Interviewer: The target is UbiE, a ubiquinone/menaquinone biosynthesis C-methylase from Flavobacteriaceae, possibly just one domain of it.

Target sequence: MRIGSNIANEFNDFSVNYTEDMVRCVPHYLRLLSLFTEGLPVDFSPKRILDLGCGNGNVTFQLLHTFPQAQYTLLDASEKMIDLCKSRFHQVEADYAISYFKDFSFKENYYDLIVAGFSLHHCEGAEKRELFKKIHHSLQPGGIFSFSDLMIDKNSIEHPPFLKGWESFVYNNYSDGEKWQWLMEHYNEFDKPDALDNQLEWLMKAGFTFIEPTALDTHWVHIRAEKN

The starting design, an 81-residue minibinder: MRFKRRKKRKSFSEQLEEAIEEVKEYNEENDLGFTRTDIEVIALEYLFVQVIYEVYGDLDDEENYEELEDIFEELIESIRR

Where does it sit?

Designer: On a largely helical surface mixing nonpolar residues such as L30 and F61 with polar ones such as N58, Q62 and H65. All structures here are computed models, and the outcomes are predictions drawn from them, not measurements.

Interviewer: What happens in the first trial, R9T with L44N?

Designer: Predicted affinity decreases sharply. Originally, loop residue R9 hydrogen-bonds to the backbone of target H65, and L44, in helix 2, rests against target L30 and L33. The variant has no reliable pose. Putting an amide against leucines may be costly, but either mutation could be responsible.

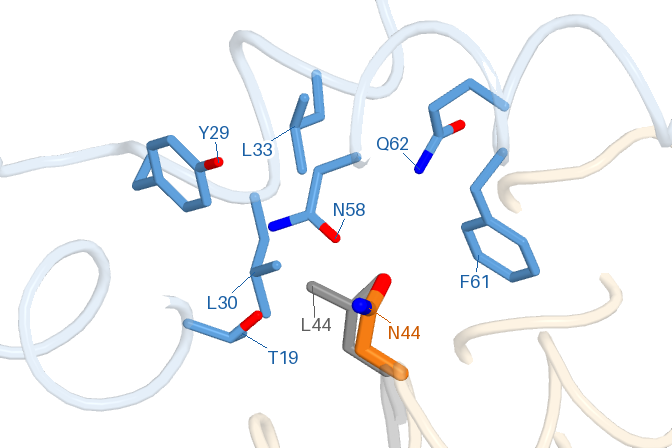
L44N near target L30 and L33, with the old side chain gray, the new one orange and target residues blue. In every panel, a dashed line is a polar contact in that particular model; the description keeps to bonds found in a majority of the models.

Interviewer: And V41Q with E45M, in helix 2?

Designer: Predicted binding is greatly reduced, again without a dependable pose. V41 normally touches target E20 and V23, while E45 hydrogen-bonds to target T19 and forms a salt bridge with R88. Methionine cannot replace that charge, which may contribute. The starting design remains the baseline.

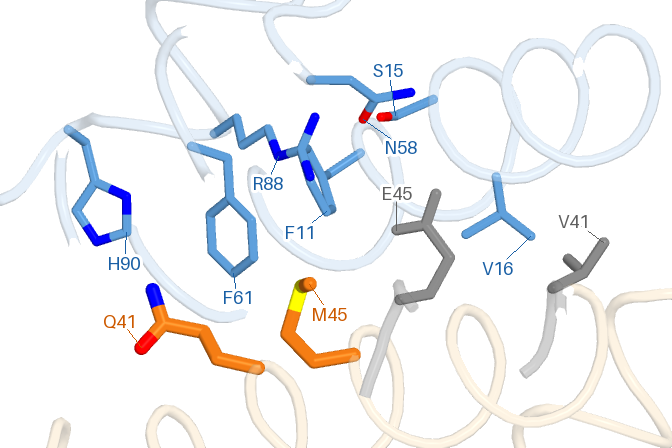
E45M and V41Q, with target V16, N58 and R88.

Interviewer: What about F48N with I52L, also in helix 2?

Designer: Predicted affinity increases, making this the baseline. F48 lies against target N58, F61 and R88; asparagine keeps the F61 contact and hydrogen-bonds to N58. Leucine at 52 retains target F61 but leaves I7. A small amide plausibly suits this partly polar spot, though the two contributions aren't separated.

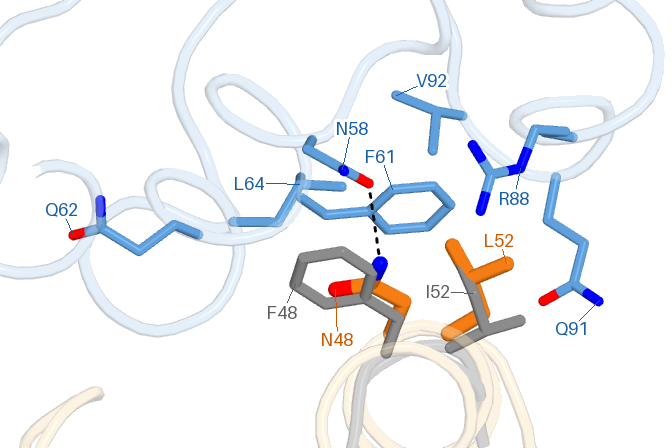
F48N and I52L, with target N58, F61 and R88.

Interviewer: How do E74R and L75I fare in helix 3?

Designer: Predicted binding is essentially unchanged, so neither is kept. Both positions lack steady contacts in the baseline. Now both touch target F11, and the arginine hydrogen-bonds to its backbone. Binder D38 also approaches target E20, a like charge that might offset those gains.

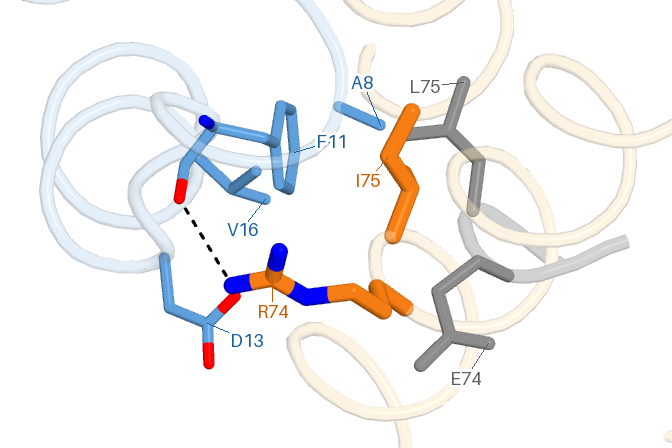
E74R and L75I, with target A8 and F11.

Interviewer: Next, R6F with V49A?

Designer: Predicted affinity stays about level, and the baseline stands. Neither loop position 6 nor helix 2 position 49 consistently touches the target, before or after, which probably explains it.

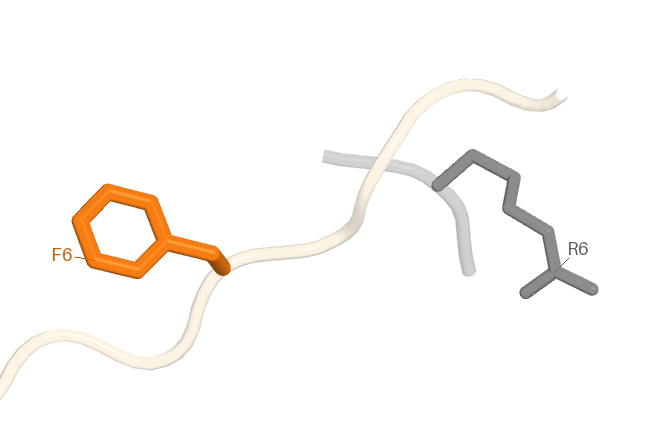
R6F, with the old binder overlaid on the new pose and no target residue near enough to draw.

Interviewer: What do N48K and Y56F do in helix 2?

Designer: They reduce predicted binding and are dropped. Lysine preserves the target N58 hydrogen bond and F61 contact, but brings positive charge near target R88, suggesting repulsion. Phenylalanine at 56 touches target Q91 and V92 just as tyrosine does, though losing the hydroxyl could still matter.

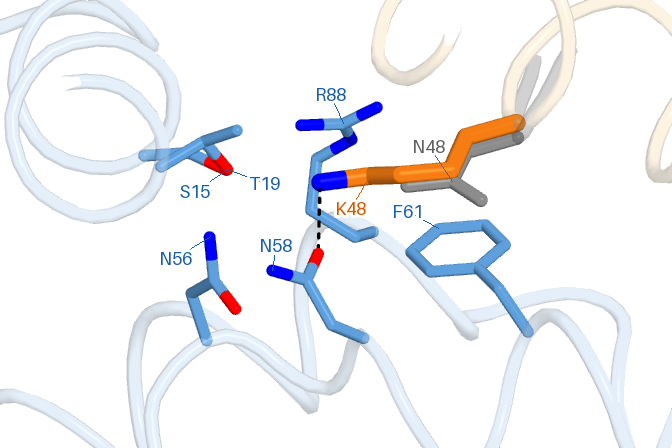
N48K, with target N58, F61 and R88.

Interviewer: And F12Y with E40S?

Designer: Predicted affinity hardly moves, so the baseline stays. In helix 1, tyrosine keeps phenylalanine's contacts with target Q62 and H65 but loses S34. In helix 2, E40 leans on target L30, while the shorter serine only grazes it and V23. Those losses appear tolerable.

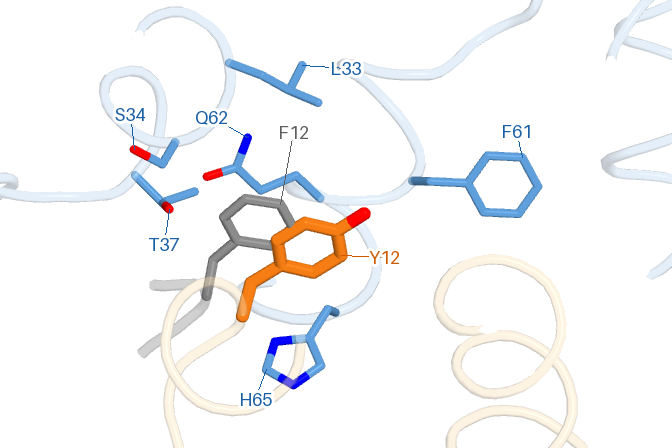
F12Y, with target S34, Q62 and H65.

Interviewer: What about F12S with L47F?

Designer: Predicted binding is improved, and both enter the baseline. Serine at 12 gives up target S34 and Q62, keeps H65 and hydrogen-bonds to target T37. In helix 2, L47 touches target H65, whereas phenylalanine covers Q62 too. Binder S13 also gains a hydrogen bond to target E38. Removing one ring may make room for the other, so the credit goes to the pair.

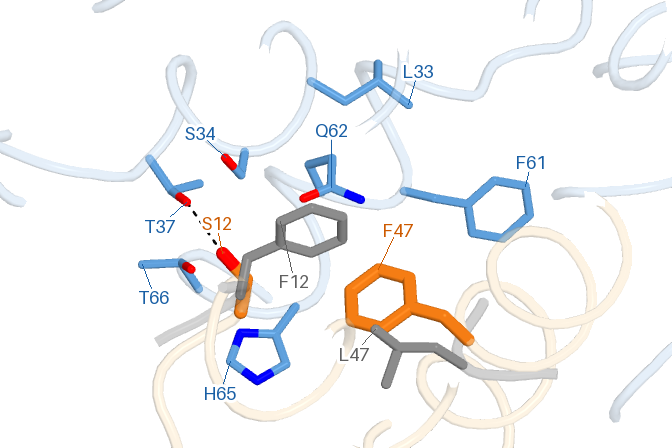
F12S and L47F, with target T37, Q62 and H65.

Interviewer: How about F47Q with Y53Q, in helix 2?

Designer: Predicted affinity decreases, and neither is retained. Glutamine at 47 replaces the ring's packing on target Q62 and H65 with a hydrogen bond to Q62, and binder Q15 loses its bond to H65. Position 53 still touches target I7. The new bond may not repay the lost aromatic surface.

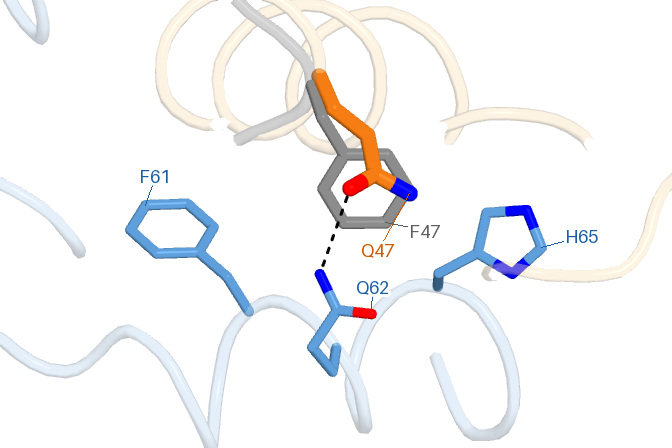
F47Q, with target F61, Q62 and H65.

Interviewer: And L16F with F47Y?

Designer: This pair reduces predicted binding, leaving the baseline in place. L16, in helix 1, sits against target L30, but phenylalanine scarcely reaches it. Tyrosine at 47 likewise only brushes target Q62 and H65, and binder I20 loses target L30. The larger side chains may disturb the fit between helices.

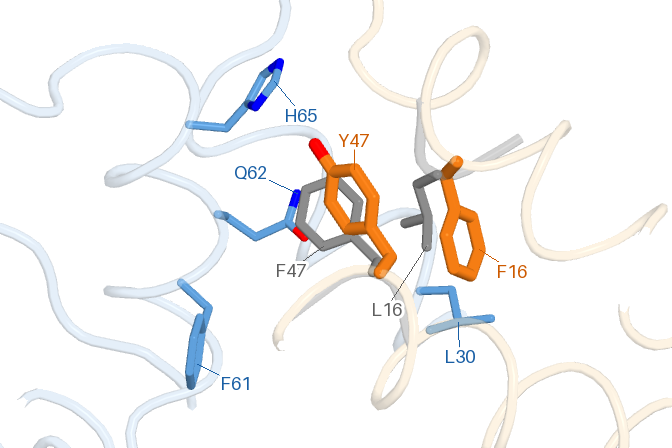
L16F and F47Y, with target L30, Q62 and H65.

Interviewer: What comes of E63N with S78D, in helix 3?

Designer: There's no appreciable change in predicted affinity, and neither carries forward. The neutral asparagine loses E63's salt bridge to target R2, and aspartate loses S78's faint contact with target V16. Binder E67 picks up target G4. That salt bridge seems dispensable here.

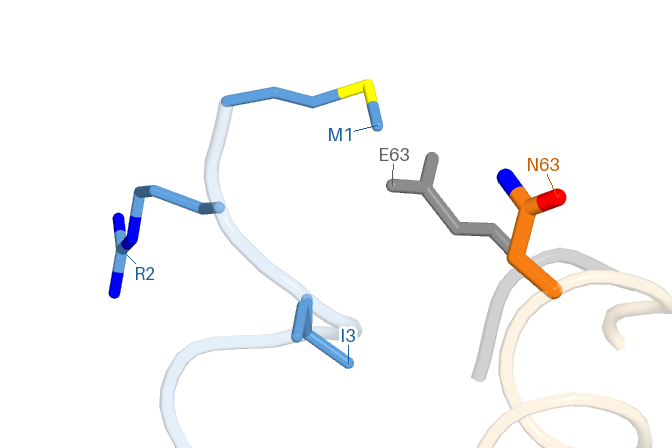
E63N, with target M1, R2 and I3.

Interviewer: And L16V with L44W?

Designer: A large decrease in predicted affinity rules them out. Valine at 16 leaves target L30 and just skims Q62. L44 nestles among target T19, Y29, L30 and L33; tryptophan loses Y29 and extends to N58 and Q62. Binder S12 and S13 lose their hydrogen bonds to target T37 and E38, so the bulky ring, the shortened side chain or both may displace helix 1.

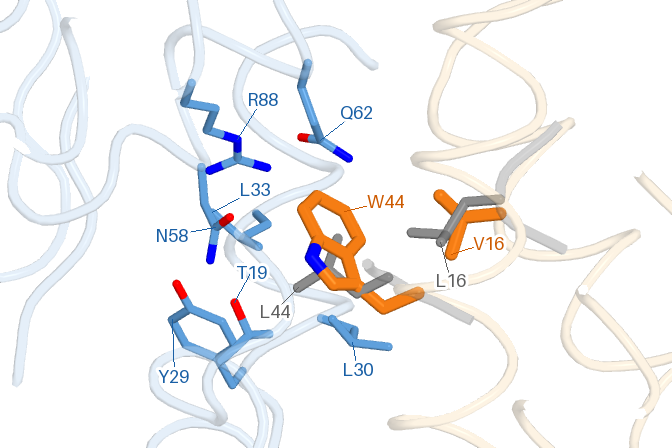
L16V and L44W, with target Y29, L30, L33 and Q62.

Interviewer: What about S12F with Y53L?

Designer: Predicted binding is strongly reduced, so both are discarded. Phenylalanine at 12 trades the target T37 hydrogen bond and H65 contact for S34 and Q62, while binder F47 loses Q62. Leucine at 53 still touches target I7. Earlier baselines accommodate F12 alongside L47, so two rings may be competing for space, although Y53L could contribute.

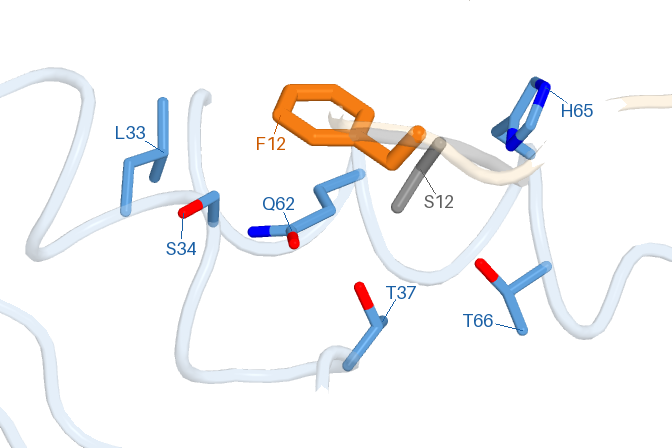
S12F, with target S34, T37, Q62 and H65.

Interviewer: How does Y53F with E74D do?

Designer: Predicted binding is effectively unchanged, and the baseline holds. The ring at 53 meets target I7 with or without its hydroxyl, and shortening E74 removes only a marginal contact with target F11.

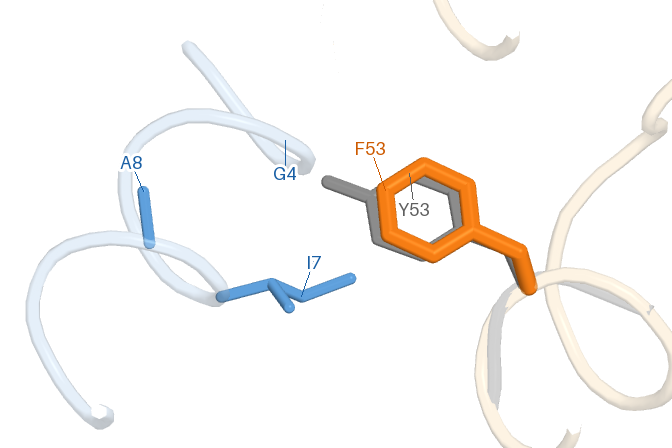
Y53F, with target G4, I7 and A8.

Interviewer: And S11H with L44N?

Designer: Predicted affinity decreases, so these are dropped too. Loop position 11 only grazes target H65 either way. Asparagine at 44 keeps target T19 and L30 and hydrogen-bonds to N58, but loses Y29 and L33; binder S13 also loses its bond to target E38. Poorer nonpolar packing is a likely cause.

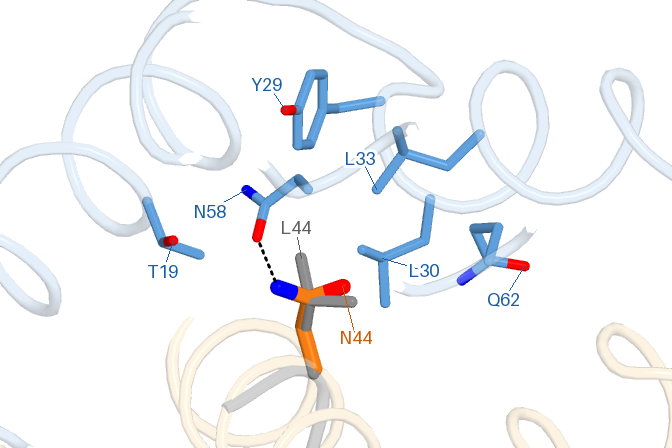
L44N, with target Y29, L30, L33 and N58.

Interviewer: Which design comes out best overall?

Designer: The one carrying F12S, L47F, F48N and I52L. Its predicted binding is greatly improved over the start, and its interface is modelled with confidence.

Final sequence: MRFKRRKKRKSSSEQLEEAIEEVKEYNEENDLGFTRTDIEVIALEYFNVQVLYEVYGDLDDEENYEELEDIFEELIESIRR

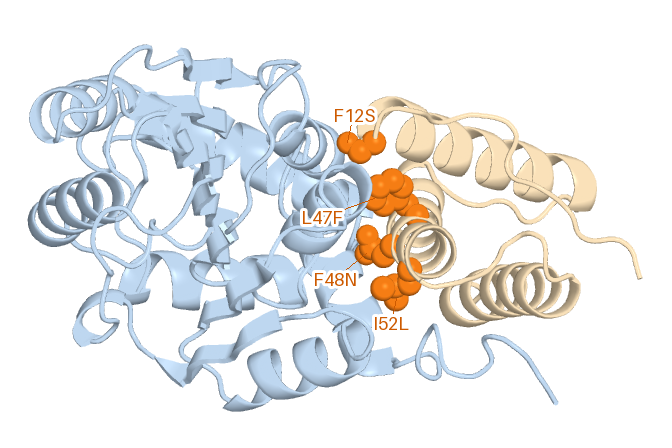
The final complex, with the target pale blue, the binder pale orange and side chains differing from the start as orange spheres.

Interviewer: So what does this target want from a binder?

Designer: The predictions favor an interface centered on helix 2, supported by helix 1, though every trial pairs mutations, so individual preferences are inferred. Leucines at binder 16 and 44 suit the nonpolar patch around target L30. Phenylalanine at 47 covers target Q62 and H65, accompanied by a small serine at 12 that bonds to target T37. A neutral amide at 48 suits target N58, with leucine at 52 against F61. Binder V41 is worth keeping against target V23, as is the acidic E45 facing target T19 and R88.

The models disfavor positive charge at 48, a polar or oversized residue at 44, glutamine or tyrosine at 47, and phenylalanines at both 12 and 47. The helix 3 mutations make little predicted difference.